# Design review: a minibinder for an AraC/XylS-type HTH protein

Target, an HTH araC/xylS-type domain-containing protein from Streptomycetaceae: MSRPSVCSATRNSPTRRRCRSARPPAPAERCSSYPSLLDTLLLYVLRAWYDDAPLRDGAGTTGWAAALNDPPVAAGLRAMHRAPAAPWTVERLAREAGLSRAAFARRFAALTGRPPLGYLTWWRMTLAARLLATSALPLGSVAVQVGYTSEFAFAHAFKRRCGMAPGRYRRVHGQ

Starting minibinder, 78 residues: SEEEELKVLKKLKEKYKEYYNLYQENPDITPEEVIKRFANSVDDYAKKAREEGGVSDRFIDKAEEYVVVAFFYKIYNQ

The predicted pose of the binder on its target:
Amino acid sequence: MSRPSVCSATRNSPTRRRCRSARPPAPAERCSSYPSLLDTLLLYVLRAWYDDAPLRDGAGTTGWAAALNDPPVAAGLRAMHRAPAAPWTVERLAREAGLSRAAFARRFAALTGRPPLGYLTWWRMTLAARLLATSALPLGSVAVQVGYTSEFAFAHAFKRRCGMAPGRYRRVHGQ
Amino acid sequence: SEEEELKVLKKLKEKYKEYYNLYQENPDITPEEVIKRFANSVDDYAKKAREEGGVSDRFIDKAEEYVVVAFFYKIYNQ
């Protein structure tokens, strides 16, 4: 855990878990492995982050195992994850999946709980959060890396998704 | 409770590391196969966690989603 934040945390944990450096380590990777992408994503669950995709009734076993065992949906996911900044459209993703636009959109949403471009937005903001927490890249550079041509549009989308502006997010979660 | 939620996250992180090590140690396993095995293992754990109670289904759904997506990314973006 490496840590948490801190280890620590109720509704108002100040510090976080985290584990700055005071513990016996995983040797060479102590503070440098926090926050990893995995740790960033798990902190999202603890902080009750909002997302824009509807949840499916009867969820559970139709979740990510089903999506990743479905070749067309897995192909679309792979495309988005390998090139999140690319100007994807549902039509382009459907071509990667070998389906018509309408068939891909329905199948993707049924298995992942999000429309394709809603999933892409979610993933882009997740990557942005990690970049903000782990780097000093200017906000404009973060925006470009996750596929936004306007820093303003990026900041608006980030605040809507994550509940605070990206500069503030960096101050709270960076180091 | 937050303590129960942290236990779920810790277990999922342990599974992530376990399957990533499996991938690194087995040159014949494909990215697709290790991701499928990981996702299935996470799904099996999520079912047990729902049966035990103590955390909401929504929390478990999100934790499962995030850990599988992080693993998927890690395997394909080394």

The site was largely helical, with a hydrophobic stretch around target L42, V45 and L46, tryptophans at 64, 122 and 123, and polar side chains including D39, R78, H81 and R114. The starting binder met it mainly through helix 3, with further contacts from helices 1 and 2.

All structures and binding outcomes here were predicted, and none was confirmed by experiment. Each design made one swap in the current lead, the best binder up to that point, and was compared with it.

## 1. F59->P

The model said F59->P weakened the interface. In helix 3, binder F59 had rested against target V45, while the proline variant could not be placed reliably. Proline removes both the aromatic ring and a backbone hydrogen-bond donor, so lost packing or a disturbed helix may have been responsible. The starting binder remained the current lead.

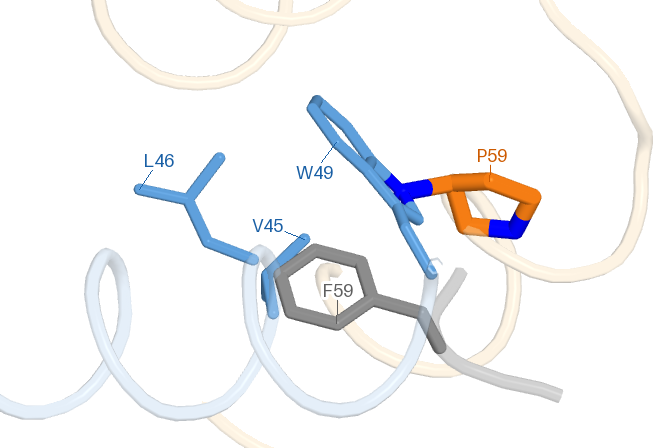
F59->P near target V45, L46 and W49, with the old side chain gray, the new one orange and target residues blue. Only one of the repeated predictions is pictured each time, with dashes for its possible hydrogen bonds; the text follows the consensus of the predictions, so the two can differ.

## 2. V69->A

Applied to this binder, V69->A was predicted to be highly beneficial for binding. The helix 3 valine had touched target W64, W122 and W123, and alanine kept the latter two. The binder shifted, bringing its K36 against target L68 and its D43 against target G63, with a hydrogen bond to the W64 backbone. Binder K13 lost its salt bridge to target D39, but binder K62 left the like-charged target R114.

The smaller side chain probably let the binder settle better against the bulky tryptophans. This design became the current lead.

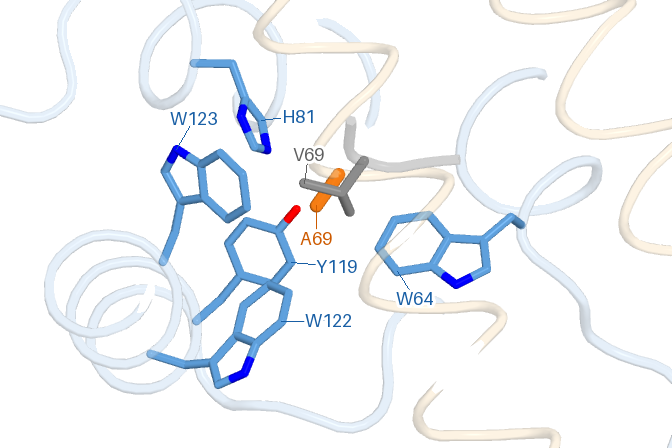
V69->A beside target W64, W122 and W123.

## 3. Y66->L

Within the binder, the Y66->L swap increased predicted affinity. On helix 3, tyrosine had contacted target L41, Y44, V45 and T126, whereas leucine lay against L41 and W122. Binder K13 regained its salt bridge to target D39, and binder K62 reached target A53. A compact aliphatic side chain apparently suited this mostly nonpolar patch better than a phenol ring. L66 was carried forward with A69.

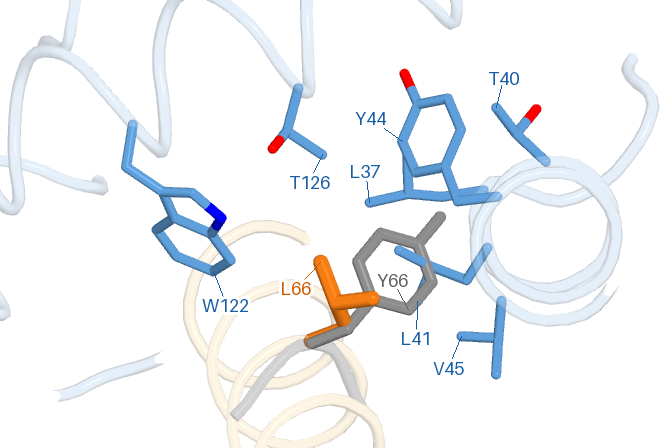
Y66->L among target L41, Y44, V45, W122 and T126.

## 4. L9->D

Placed in the current lead, L9->D seemed very unfavorable to modelled binding. The helix 1 leucine had no consistent target partner at this stage, while aspartate sat against target L42. The pose moved, and binder A39 and D43 lost their hold on target G63 to A65. The likely cost was putting a charge beside a hydrophobic side chain. L9 stayed.

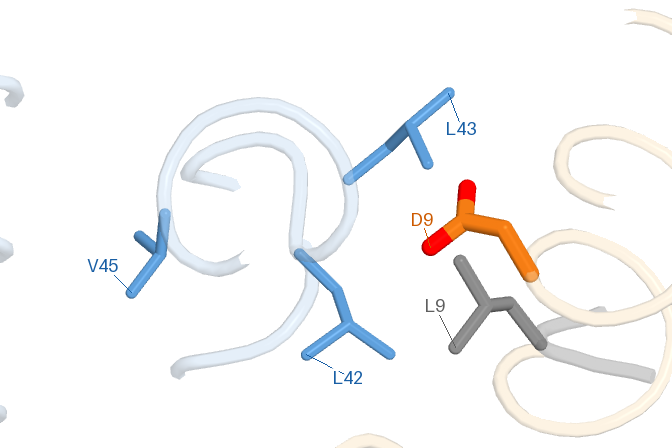
L9->D near target L42, L43 and V45.

## 5. E65->N

According to the model, E65->N greatly weakened the interface. Binder E65, in helix 3, had formed a salt bridge with target R114 while lying against P54, W64 and W122. Asparagine still touched target W122 and hydrogen-bonded to W64, but the salt bridge vanished and the binder shifted. The new hydrogen bond evidently could not replace glutamate's charge and reach, and the swap was dropped.

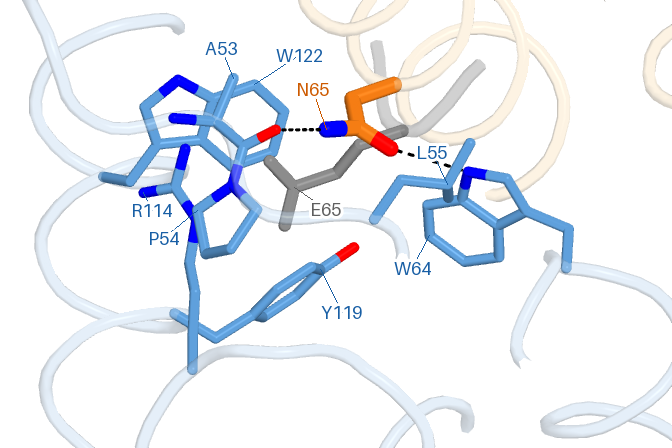
E65->N among target P54, W64, R114 and W122.

## 6. R50->S

R50->S was predicted to be strongly detrimental to binding. The helix 2 arginine had only grazed target A59 and G60, and serine made no lasting contact. Even so, the pose changed, separating binder A39 from target A65 and binder R58 from target A53. The arginine's own contacts did not explain so large a loss. R50 was retained.

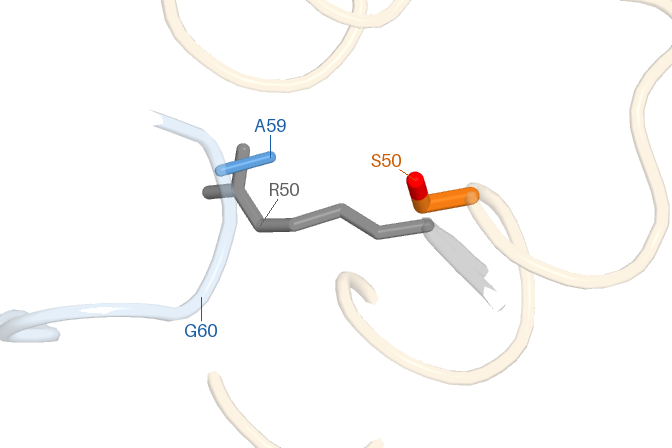
R50->S near target A59 and G60.

## 7. Y73->H

The Y73->H swap raised the binder's computed affinity. The helix 3 tyrosine had leaned on target H81, P84, W123 and L127. Histidine stayed against H81 and W123, hydrogen-bonded to both, and also bonded to the target backbone at H81. Its smaller ring, able to donate and accept hydrogen bonds, seemed better matched to these polar groups. H73 joined L66 and A69 in the current lead.

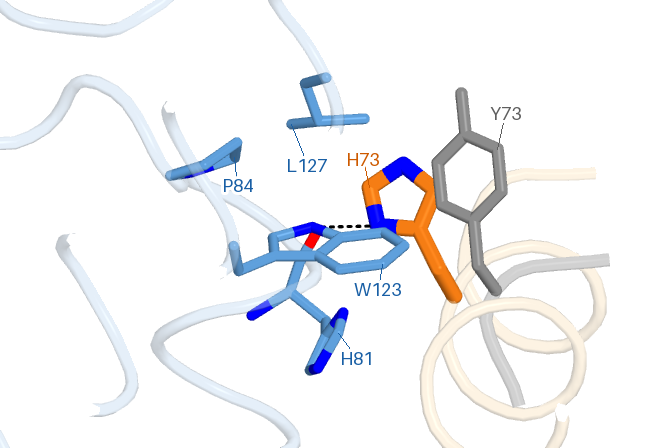
Y73->H beside target H81, P84, W123 and L127.

## 8. A39->M

In the current lead, A39->M appeared highly unfavorable to predicted binding. The helix 2 alanine had fitted against target W64 and A65, and methionine additionally reached L68. The binder moved, gaining contacts along helix 3 but losing those of its I35 with target L68 and its D43 with target G63. The longer side chain may have pushed helix 2 out of position. A39 was kept.

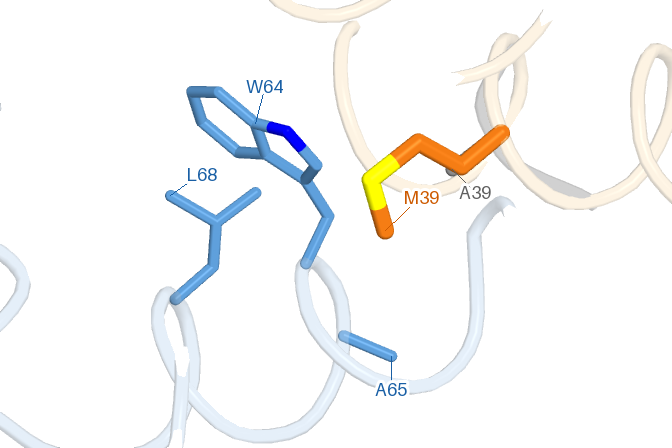
A39->M near target W64, A65 and L68, with the old binder laid onto the new pose.

## 9. V68->W

The model indicated that V68->W made the interface much weaker. Both side chains met target W64 and L68 from helix 3, but tryptophan came with a shifted pose. Binder H73 gained target R130, while binder K13 and R58 lost contacts and binder K62 lost its hydrogen bond to the target L46 backbone. There was probably too little room for an indole, and V68 stayed.

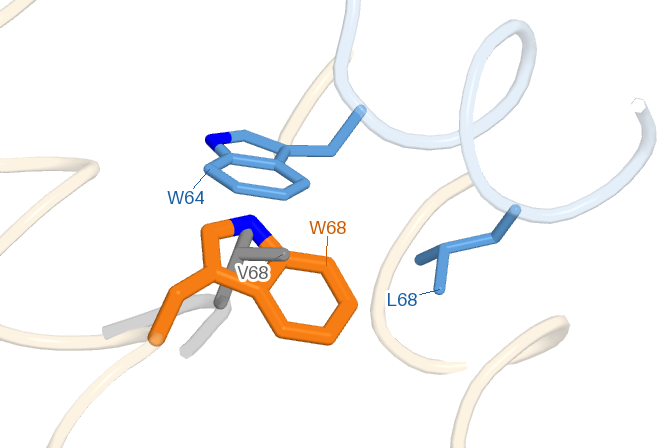
V68->W beside target W64 and L68.

## 10. D43->Q

Applied to the current lead, D43->Q was predicted to harm binding. From helix 2, aspartate had touched target G63 and W64 and hydrogen-bonded to the backbone of W64 and A65. Glutamine bonded to the target T62 backbone instead, and binder A39 parted from target A65. A short carboxylate seemed better placed to accept bonds from the backbone at this helix start. The swap was discarded.

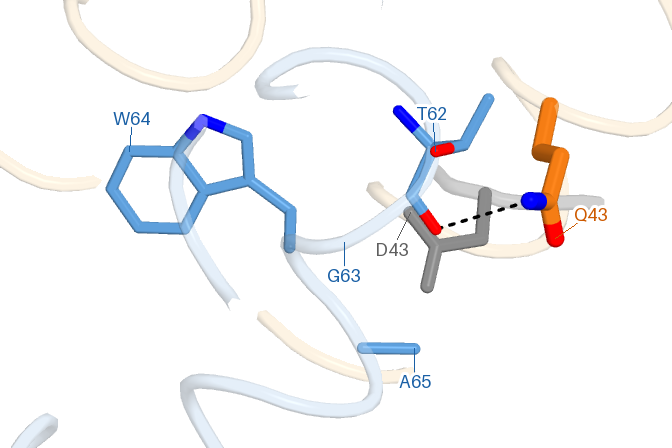
D43->Q near target T62, G63, W64 and A65.

## 11. F59->I

The F59->I swap sharply decreased expected affinity. Binder F59 by now rested on target L46, which isoleucine hardly reached. Further along helix 3, binder K62 lost its backbone bond to target L46 and its contact with A53, and binder E65 lost target P54. Together with the proline result, this suggested that the ring's reach helped seat this part of the helix. F59 remained.

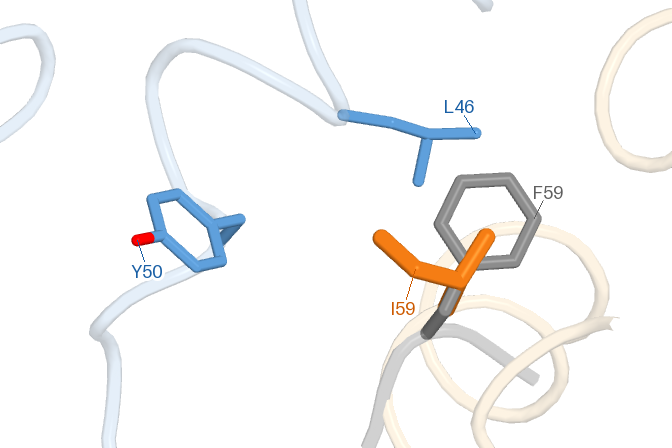
F59->I near target L46 and Y50.

## 12. A69->P

A69->P looked very unfavorable to binding when modelled in the current lead. Proline kept alanine's contacts with target W122 and W123 and added W64, but binder A39, R58 and K62 all lost interactions. Valine had also touched W64 and fared worse than alanine, so extra bulk here may have been costly. Proline could also have strained helix 3. A69 was retained.

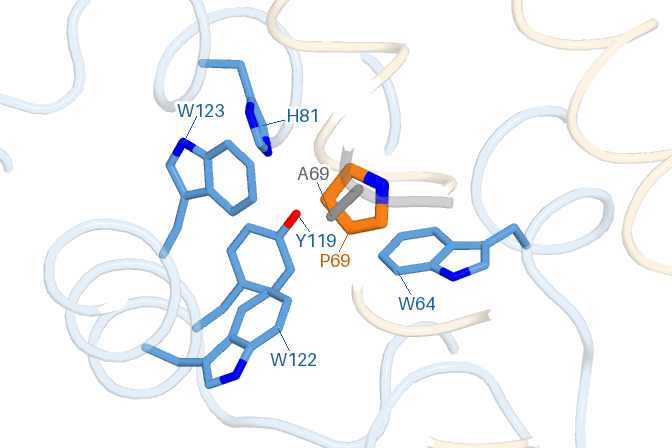
A69->P beside target W64, W122 and W123.

## 13. D43->E

The model said D43->E severely weakened the interface. Glutamate preserved the charge and the hydrogen bonds to the target W64 and A65 backbone, but no longer nestled against G63 and W64. Binder A39, R58 and E64 lost contacts, although binder K36 and V67 gained some. As with glutamine, the extra methylene probably spoiled a close fit. D43 stayed.

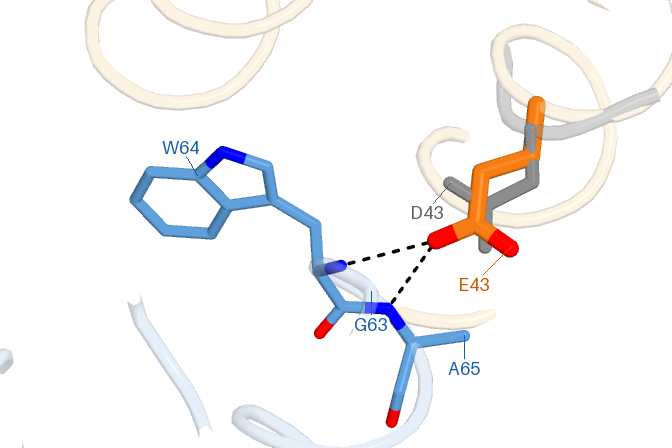
D43->E near target G63, W64 and A65.

## 14. Y76->D

In this binder, Y76->D was predicted to be roughly neutral for binding. At the end of helix 3, aspartate kept tyrosine's contact with target R78 and formed salt bridges with R78 and R82. However, binder H73 lost its hydrogen bond to target W123. Gains and losses may have cancelled, or the salt bridges added little in competition with water. The current lead kept Y76.

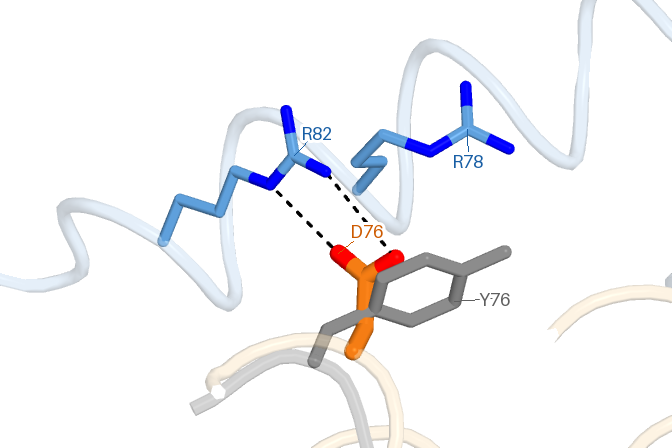
Y76->D beside target R78 and R82.

## 15. V67->A

The V67->A swap left predicted affinity essentially unchanged. Neither side chain at this helix 3 position held a steady contact with the target, which probably explained the tolerance, although binder K13 and K62 lost some packing. The swap was not carried forward.

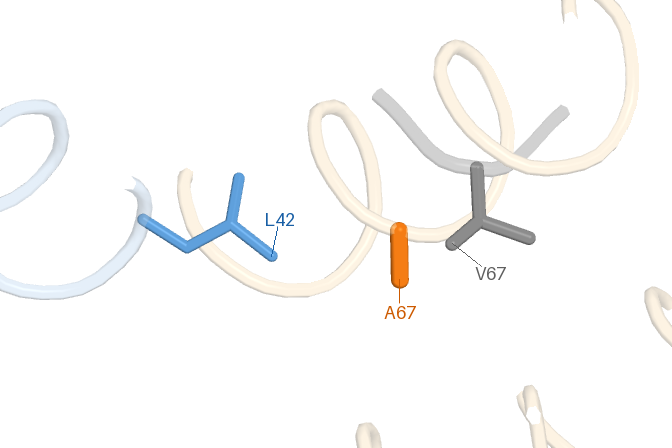
V67->A near target L42.

## The best design

The best design combined Y66->L, V69->A and Y73->H. It was predicted to bind far better than the starting binder, with a confidently modelled interface.

Final sequence: SEEEELKVLKKLKEKYKEYYNLYQENPDITPEEVIKRFANSVDDYAKKAREEGGVSDRFIDKAEELVVAAFFHKIYNQ

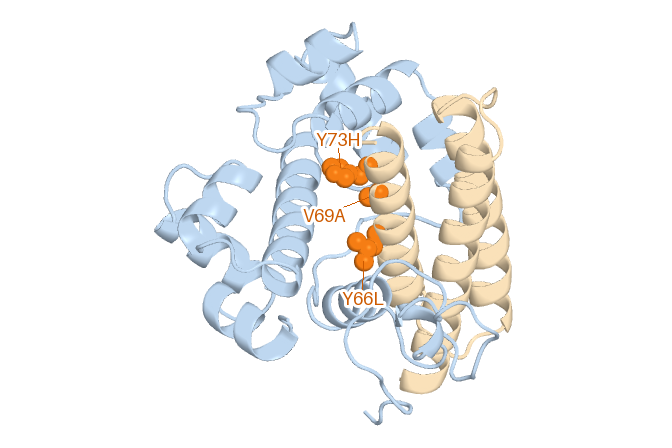
The final complex, with the target pale blue, the binder pale orange and side chains differing from the start as orange spheres.

## What this target wanted from a binder

The predictions favored an interface carried by binder helix 3: phenylalanine at 59 against target L46, glutamate at 65 paired with target R114, leucine at 66 on the hydrophobic patch, compact valine and alanine at 68 and 69 against the tryptophans, and histidine at 73 bonding to target H81 and W123. Binder F72 also contacted the target broadly but was never varied.

On binder helix 2, they favored a small residue at 39, aspartate at 43 for the target backbone, and arginine at 50 for unclear reasons. On helix 1, hydrophobic L9 ended up against target L42, L43 and L46. Binder positions 67 and 76 each tolerated the one swap tried.

The predictions argued against proline in helix 3, added bulk at binder 39, 68 or 69, a longer side chain at 43, a shorter neutral one at 65, and a negative charge at 9. Overall, they favored side chains that fitted locally while leaving the rest of the binder seated.